User: A lone arginine stands among several acidic and hydrophobic side chains at this mostly helical site. The target is a tetrapyrrole biosynthesis glutamyl-tRNA reductase dimerisation domain-containing protein from the TACK group, possibly just one domain of it.

Target: MLIIQCISVQQTLLKEIEESRTWIDREKEETTYKRDLQKRIELINWVLENMKNPDIQPCPLIESKMNEIIDKINQTDSILKADKLHSELRILDWILYQVCINEK

The binder is an antibody Fv, with heavy (HC) and light (LC) chains each numbered sequentially.

Starting design: VH: EVKLVESGGGLVKPGGSLKLSCAASGFTLKFYAMSWVRQTPEKRLEWVVSINTDGSAKYLDSVKGRFTVSRDNARNILYLQMTSLRSEDTAMYFCARLYISGNGGYIAMDVWGAGTSVTVSS VL: DVLMTQTPLSLPVSLGDQASISCRSSQTLEDSNGNNFLDWFLQKPGQSPKLLIYKASSLYSGVPDRFSGSGSGTDFTLKISRVEAEDLGVYYCFQSLQDQFTFGGGTKLEIK

Folding the sequences together gives this model.
Amino acid sequence: MLIIQCISVQQTLLKEIEESRTWIDREKEETTYKRDLQKRIELINWVLENMKNPDIQPCPLIESKMNEIIDKINQTDSILKADKLHSELRILDWILYQVCINEK
Amino acid sequence: EVKLVESGGGLVKPGGSLKLSCAASGFTLKFYAMSWVRQTPEKRLEWVVSINTDGSAKYLDSVKGRFTVSRDNARNILYLQMTSLRSEDTAMYFCARLYISGNGGYIAMDVWGAGTSVTVSS
Amino acid sequence: DVLMTQTPLSLPVSLGDQASISCRSSQTLEDSNGNNFLDWFLQKPGQSPKLLIYKASSLYSGVPDRFSGSGSGTDFTLKISRVEAEDLGVYYCFQSLQDQFTFGGGTKLEIK
């Protein structure tokens, strides 16, 4: 059961990377949209890399990263930086839902 | 799909109490600031309360001491406990997701529920 | 409390028209870093408000680029370059710089 769910989650994450790359290739200019897609690929790859280690529990890993981002948001006085950090938070929350929704 | 669903509204007499619920799905409530906003019968929008990720809250002055915001992160539900209700509290109550800047300002109420109706009448 | 005054109260248009809505605040909405804490929402009949623009001029994700926001300090404008049927409803401005957050009274965009 866990092995089957892990494979399905990995396939979902890899599909999101390929879709994001397709949209990046279509976007000719450096835009906020393109930046957010690049960050999405980065964060998904970070999760996939850590999931290669069977001793790492991915849900606590992702939650810990999200808490670090919240701390950075609370410490910055830059709205531009806060917007970027909130984008990362939303990406990680999406990943958390893919990886962890069925761990109840 | 990111979604907010409010419930617990109804008809109540002045001086009464109600507890509103806001169920979040598609996102993890504990990582976001949240607000309650109400809309009067005259269609005026009024911010009521915001709660930060650390549980600290800011209230509209007219509801301080009567309303308490809280959340149950395990169930992914935001609450608004209302007491000592008055006729001017009659409104449609919305919950909304938002982000906080580090300087105490708020950035964007980007997801709203459909609202729950509260009527305070004799 | 910050008074938020929207004009006009009602704005009748034909589809395809340009529309312009004003929001004025009784206190500055600009912080010491130059950021303006002014948001614009659209509420269609029977629906909850939806975010269009935040920080005066930043377009929220998924909002068509025919919407634009401008202004600073106490005087803000929302523009729609070419009104479509889906744009009809009540527009609200909102400030979140001063402690008691406040909405404007709304501007109804409707067909002539």

How should I read the outcomes?

Expert: Every structure and binding outcome here comes from a computer prediction, with no experimental measurement behind it. Each variant is built on the best design so far and compared with it.

User: What happens with HC F31I and LC Y54F together?

Expert: HC F31, in CDR-H1, rests against target E63, M66 and I70, while framework residue LC Y54 grazes target D83. The pair is predicted to destabilize the complex severely. No reliable binding pose emerges, and either mutation could be responsible.

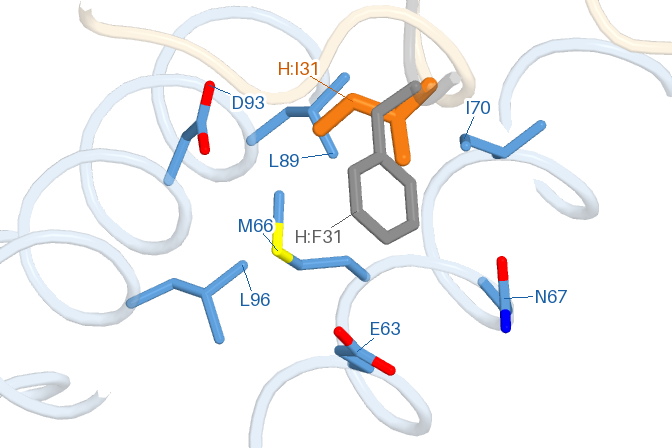
HC F31I near target E63, M66 and I70, with the old side chain gray, the new one orange and target residues blue. Here and below, any dashes link polar atoms that lie close in one sampled model; only those that persist from model to model count as bonds in the text.

User: What about HC Y99D with HC S101P, both in CDR-H3?

Expert: HC Y99 lies against target H86 and R90 and hydrogen bonds to R90; HC S101 brushes target I73 and I79. Strong destabilization is predicted, with no dependable pose. Removing the ring may cost packing and proline may distort the loop, but their effects cannot be separated.

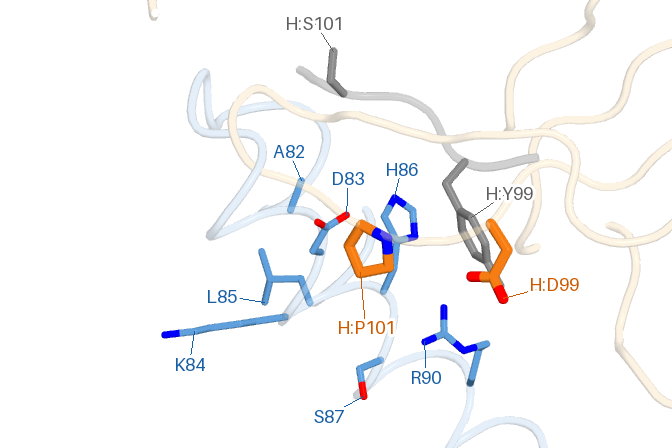
HC Y99D and S101P beside target D83, H86 and R90.

User: And HC F31T alone?

Expert: This replaces the ring that covers target E63, M66 and I70. It is predicted to destabilize the complex greatly, leaving the pose uncertain. Threonine is probably too short and polar for this largely hydrophobic patch.

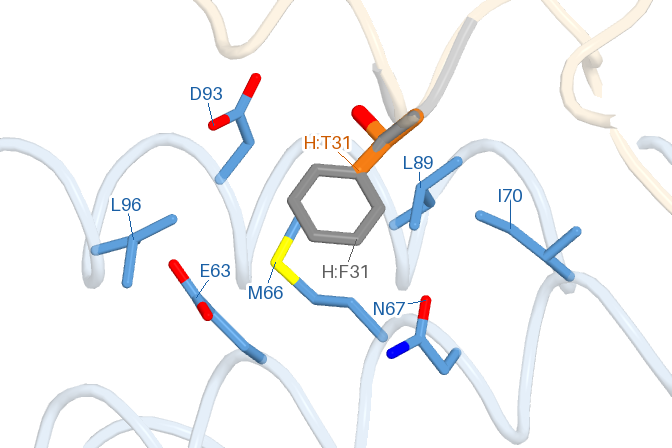
HC F31T with target E63, M66 and I70.

User: How does HC S101N fare?

Expert: The serine only skims target I73 and I79. Asparagine is predicted to stabilize the complex, so this becomes the best design so far. It lightly touches target I73 and A82, and LC N33 loses its hydrogen bond to the backbone of target D77. These contacts do not explain the gain.

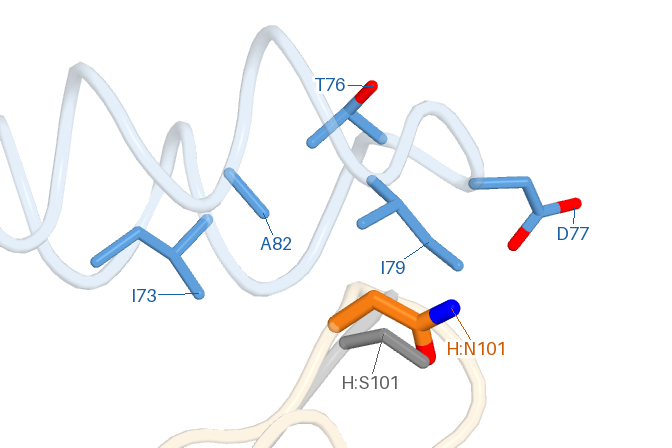
HC S101N among target I73, D77, I79 and A82.

User: What does HC Y99V do?

Expert: In the current design, the tyrosine both leans on target R90 and hydrogen bonds to it. With valine, the complex is predicted to be heavily destabilized, and no trustworthy pose is found. Valine presumably lacks both the reach and the hydroxyl needed to engage that arginine.

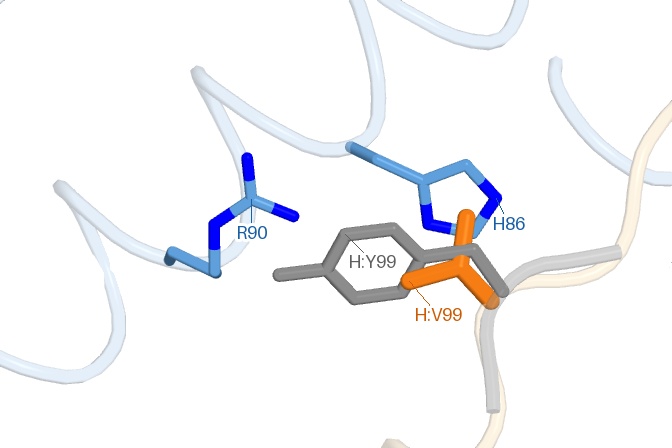
HC Y99V next to target H86 and R90.

User: How about HC T28S in CDR-H1?

Expert: HC T28 hydrogen bonds to target D93 through its backbone and its side chain. The prediction is a large destabilization, without a reliable pose. Serine keeps the hydroxyl, so threonine's methyl may help orient it, though no contacts are available to confirm that.

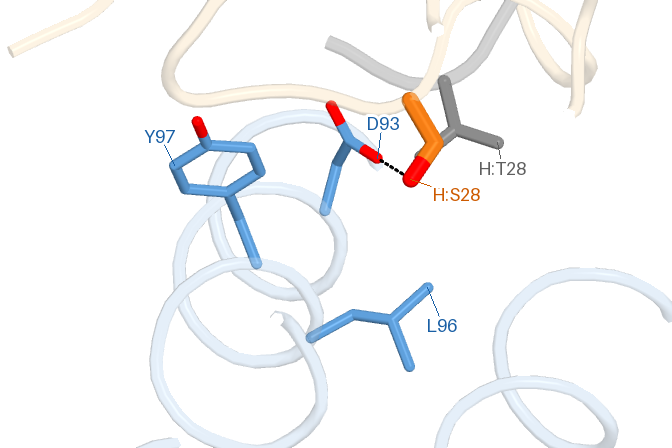
HC T28S near target D93, L96 and Y97.

User: And HC Y32W, in the same loop?

Expert: HC Y32 sits against target R90 and D93 and hydrogen bonds to D93. Tryptophan is predicted to stabilize the complex greatly and is carried forward. It keeps a hydrogen bond to D93 while spreading across target H86, L89 and R90. HC R97 also comes to rest on target R90, and HC F31 loses contact with target L89. The broader ring likely covers more of the helix while still offering a hydrogen bond donor.

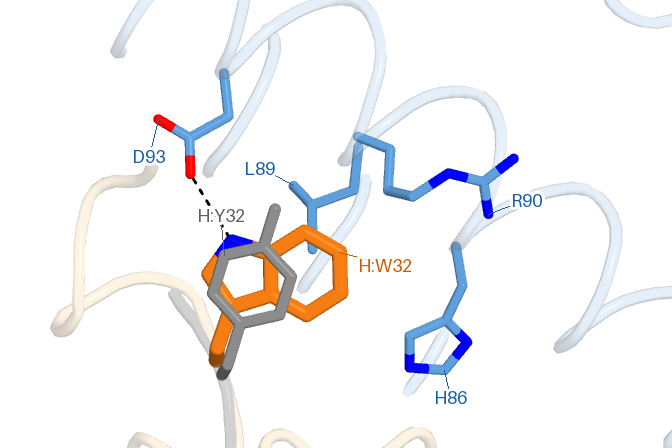
HC Y32W with target H86, L89, R90 and D93.

User: What comes of HC F31Y with HC T53D?

Expert: HC F31 still covers target E63, M66 and I70, and HC T53, in CDR-H2, grazes target I70 and N74. Together the mutations are predicted to destabilize the complex sharply. The tyrosine stays on M66 and I70 and hydrogen bonds to E63, but HC K30 loses its salt bridge to that glutamate. The aspartate makes only slight contact. The lost bridge or a charge beside hydrophobic I70 could be the cost; neither mutation is isolated.

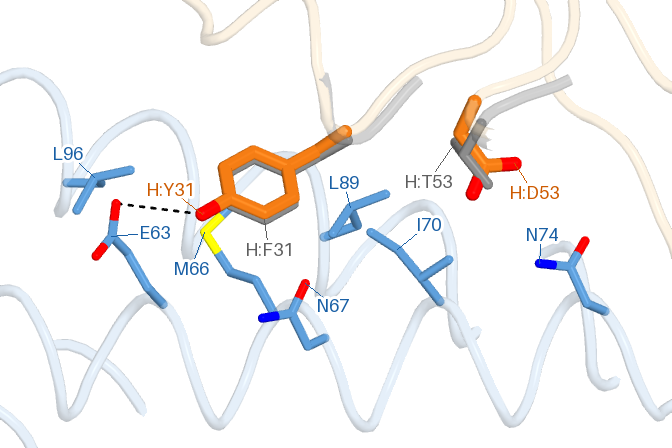
HC F31Y and T53D along target E63, M66, I70 and N74.

User: What about HC N103L in CDR-H3?

Expert: The asparagine just reaches target loop residues T76 and D77. Leucine is predicted to destabilize the complex substantially. It presses on D77, and LC N33 regains its bond to that residue's backbone. However, HC G102 loses its backbone hydrogen bond with target T76, and HC R97 stops packing against target R90. A hydrophobic side chain probably suits this acidic spot poorly and shifts the loop.

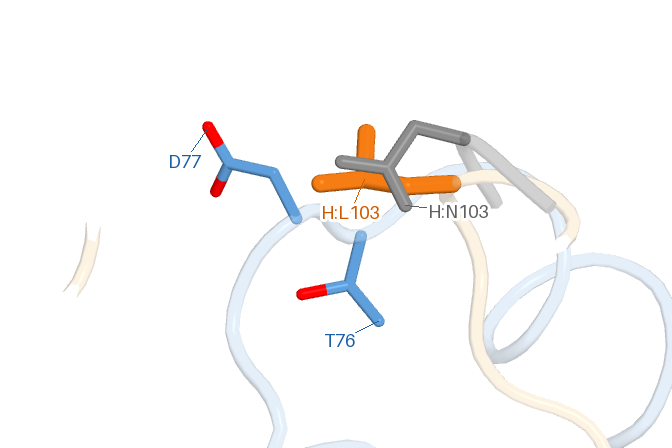
HC N103L beside target T76 and D77.

User: How does HC F31M compare?

Expert: The phenylalanine's partners remain target E63, M66 and I70. Methionine is predicted to leave stability essentially unchanged, and phenylalanine stays. The new side chain covers the same residues, while HC T53 settles onto target I70 and HC R97 moves away from target R90. A long, nonpolar side chain apparently can stand in for the ring.

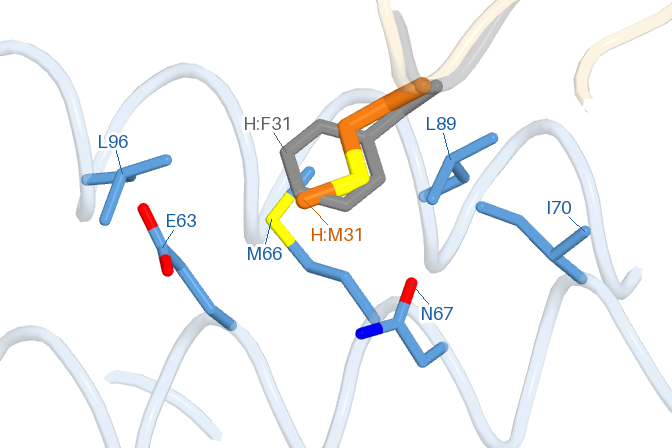
HC F31M against target E63, M66 and I70.

User: And LC Y54H?

Expert: By now LC Y54 lies against target D83 and hydrogen bonds to it. Considerable destabilization is predicted. Histidine hardly reaches D83, and although LC K55 gains a salt bridge there, the hydrogen bonds from HC Y99 to target R90 and HC G102 to target T76 disappear, as does the packing of HC R97 on R90. The shorter ring may let the whole interface shift.

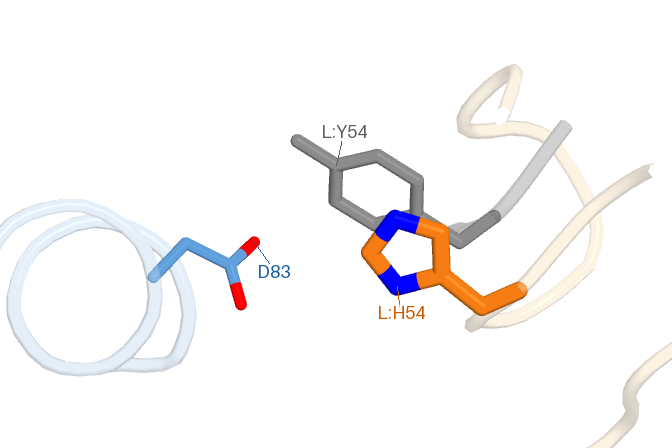
LC Y54H facing target D83.

User: What is the effect of HC N101D?

Expert: HC N101 makes light contact with target I73, T76, D77, I79 and A82. Aspartate is predicted to destabilize the complex drastically, and the pose becomes unreliable. Since neutral serine and asparagine both fit here, the likely problem is negative charge near target D77 and its hydrophobic neighbours.

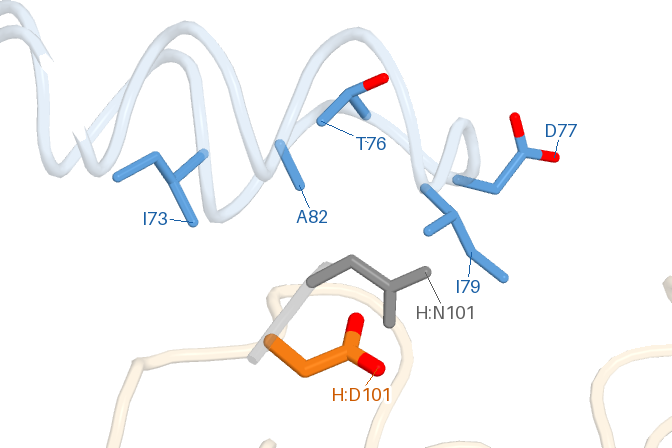
HC N101D among target I73, T76, D77, I79 and A82.

User: What about HC D110S in CDR-H3?

Expert: The aspartate is only in glancing contact with target R90. Serine is predicted to destabilize the complex, though less severely. It makes no consistent target contact, HC W32 loses its packing on target H86, and HC R97 withdraws from target R90. The aspartate may offset the positive charges of these two arginines.

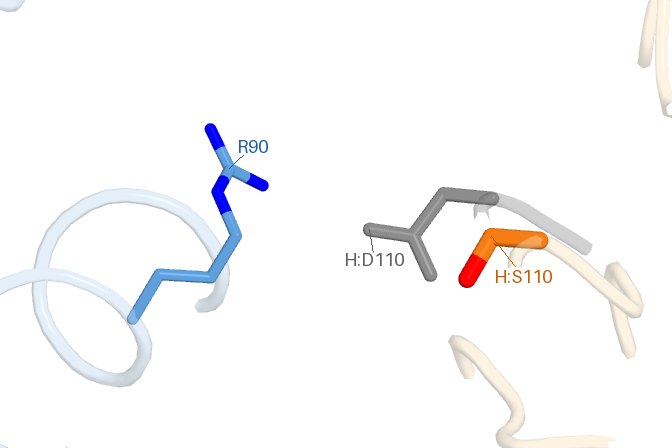
HC D110S near target R90.

User: And HC N103K with LC S96G?

Expert: HC N103 brushes target T76 and D77, while LC S96, in CDR-L3, has no consistent target contact. This variant is predicted to stabilize the complex and becomes the best design so far. The lysine lies against D77 and forms a salt bridge with it; the glycine makes no lasting contact. HC N52 gains a hydrogen bond to target N74, HC N101 gains one to the backbone of target D77, and HC T53 meets target I70, although HC R97 no longer packs against target R90. Charge pairing is a plausible reason, but the glycine may contribute indirectly.

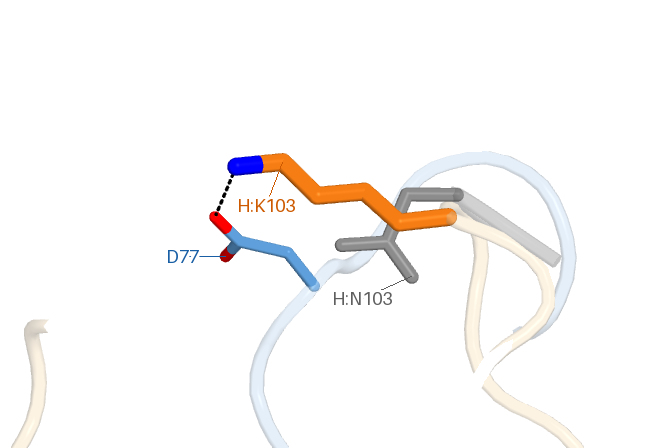
HC N103K beside target D77.

User: What happens with HC Y99V and HC I100V together?

Expert: HC Y99 rests on target H86 and hydrogen bonds to target R90, and the backbone of HC I100 bonds to H86. The complex is predicted to be strongly destabilized. HC V99 still contacts H86 and HC V100 grazes target I73, A82 and H86, but both hydrogen bonds are gone. HC D110 gains a salt bridge to R90, yet the recently added contacts of HC N52, T53 and N101 vanish. Given the earlier result for Y99V alone, losing tyrosine probably accounts for much of this.

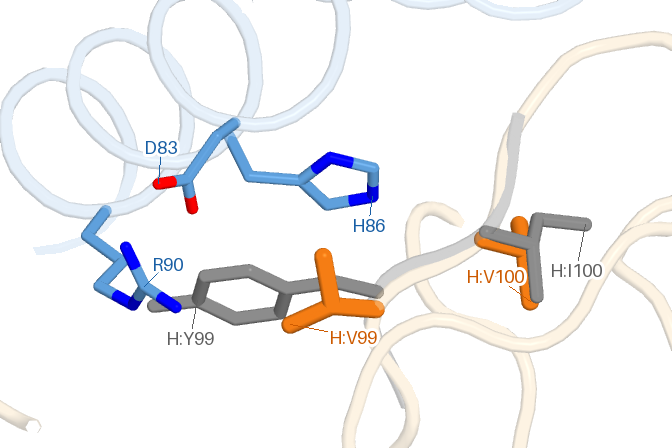
HC Y99V and I100V near target D83, H86 and R90.

User: Which design is best overall?

Expert: The one carrying HC Y32W, HC S101N, HC N103K and LC S96G. It is predicted to form a far more stable complex than the start, with a confidently modelled interface.

Final design: VH: EVKLVESGGGLVKPGGSLKLSCAASGFTLKFWAMSWVRQTPEKRLEWVVSINTDGSAKYLDSVKGRFTVSRDNARNILYLQMTSLRSEDTAMYFCARLYINGKGGYIAMDVWGAGTSVTVSS VL: DVLMTQTPLSLPVSLGDQASISCRSSQTLEDSNGNNFLDWFLQKPGQSPKLLIYKASSLYSGVPDRFSGSGSGTDFTLKISRVEAEDLGVYYCFQGLQDQFTFGGGTKLEIK

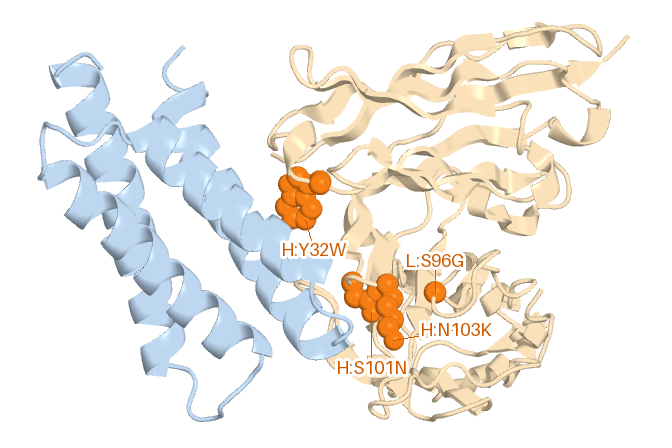
The whole final complex, with the target pale blue, the binder pale orange and side chains that differ from the start as orange spheres.

User: So what does this target want from a binder?

Expert: Along target H86, L89, R90 and D93, the predictions favor large aromatics that also hydrogen bond, namely HC W32 and Y99, with HC T28 holding D93 and HC D110 near R90. The patch at target M66 and I70 suits phenylalanine or methionine at HC 31, beside HC K30 paired with target E63.

Around target D77, they favor neutral asparagine at HC 101, the backbone bonds of HC G102, and probably lysine at HC 103. LC Y54 and K55 engage target D83, while HC I107, LC N35 and LC F37 cover target I79.

The predictions argue against smaller side chains at HC 28, 31, 99 and 110, histidine at LC 54, negative charge at HC 101, and leucine at HC 103.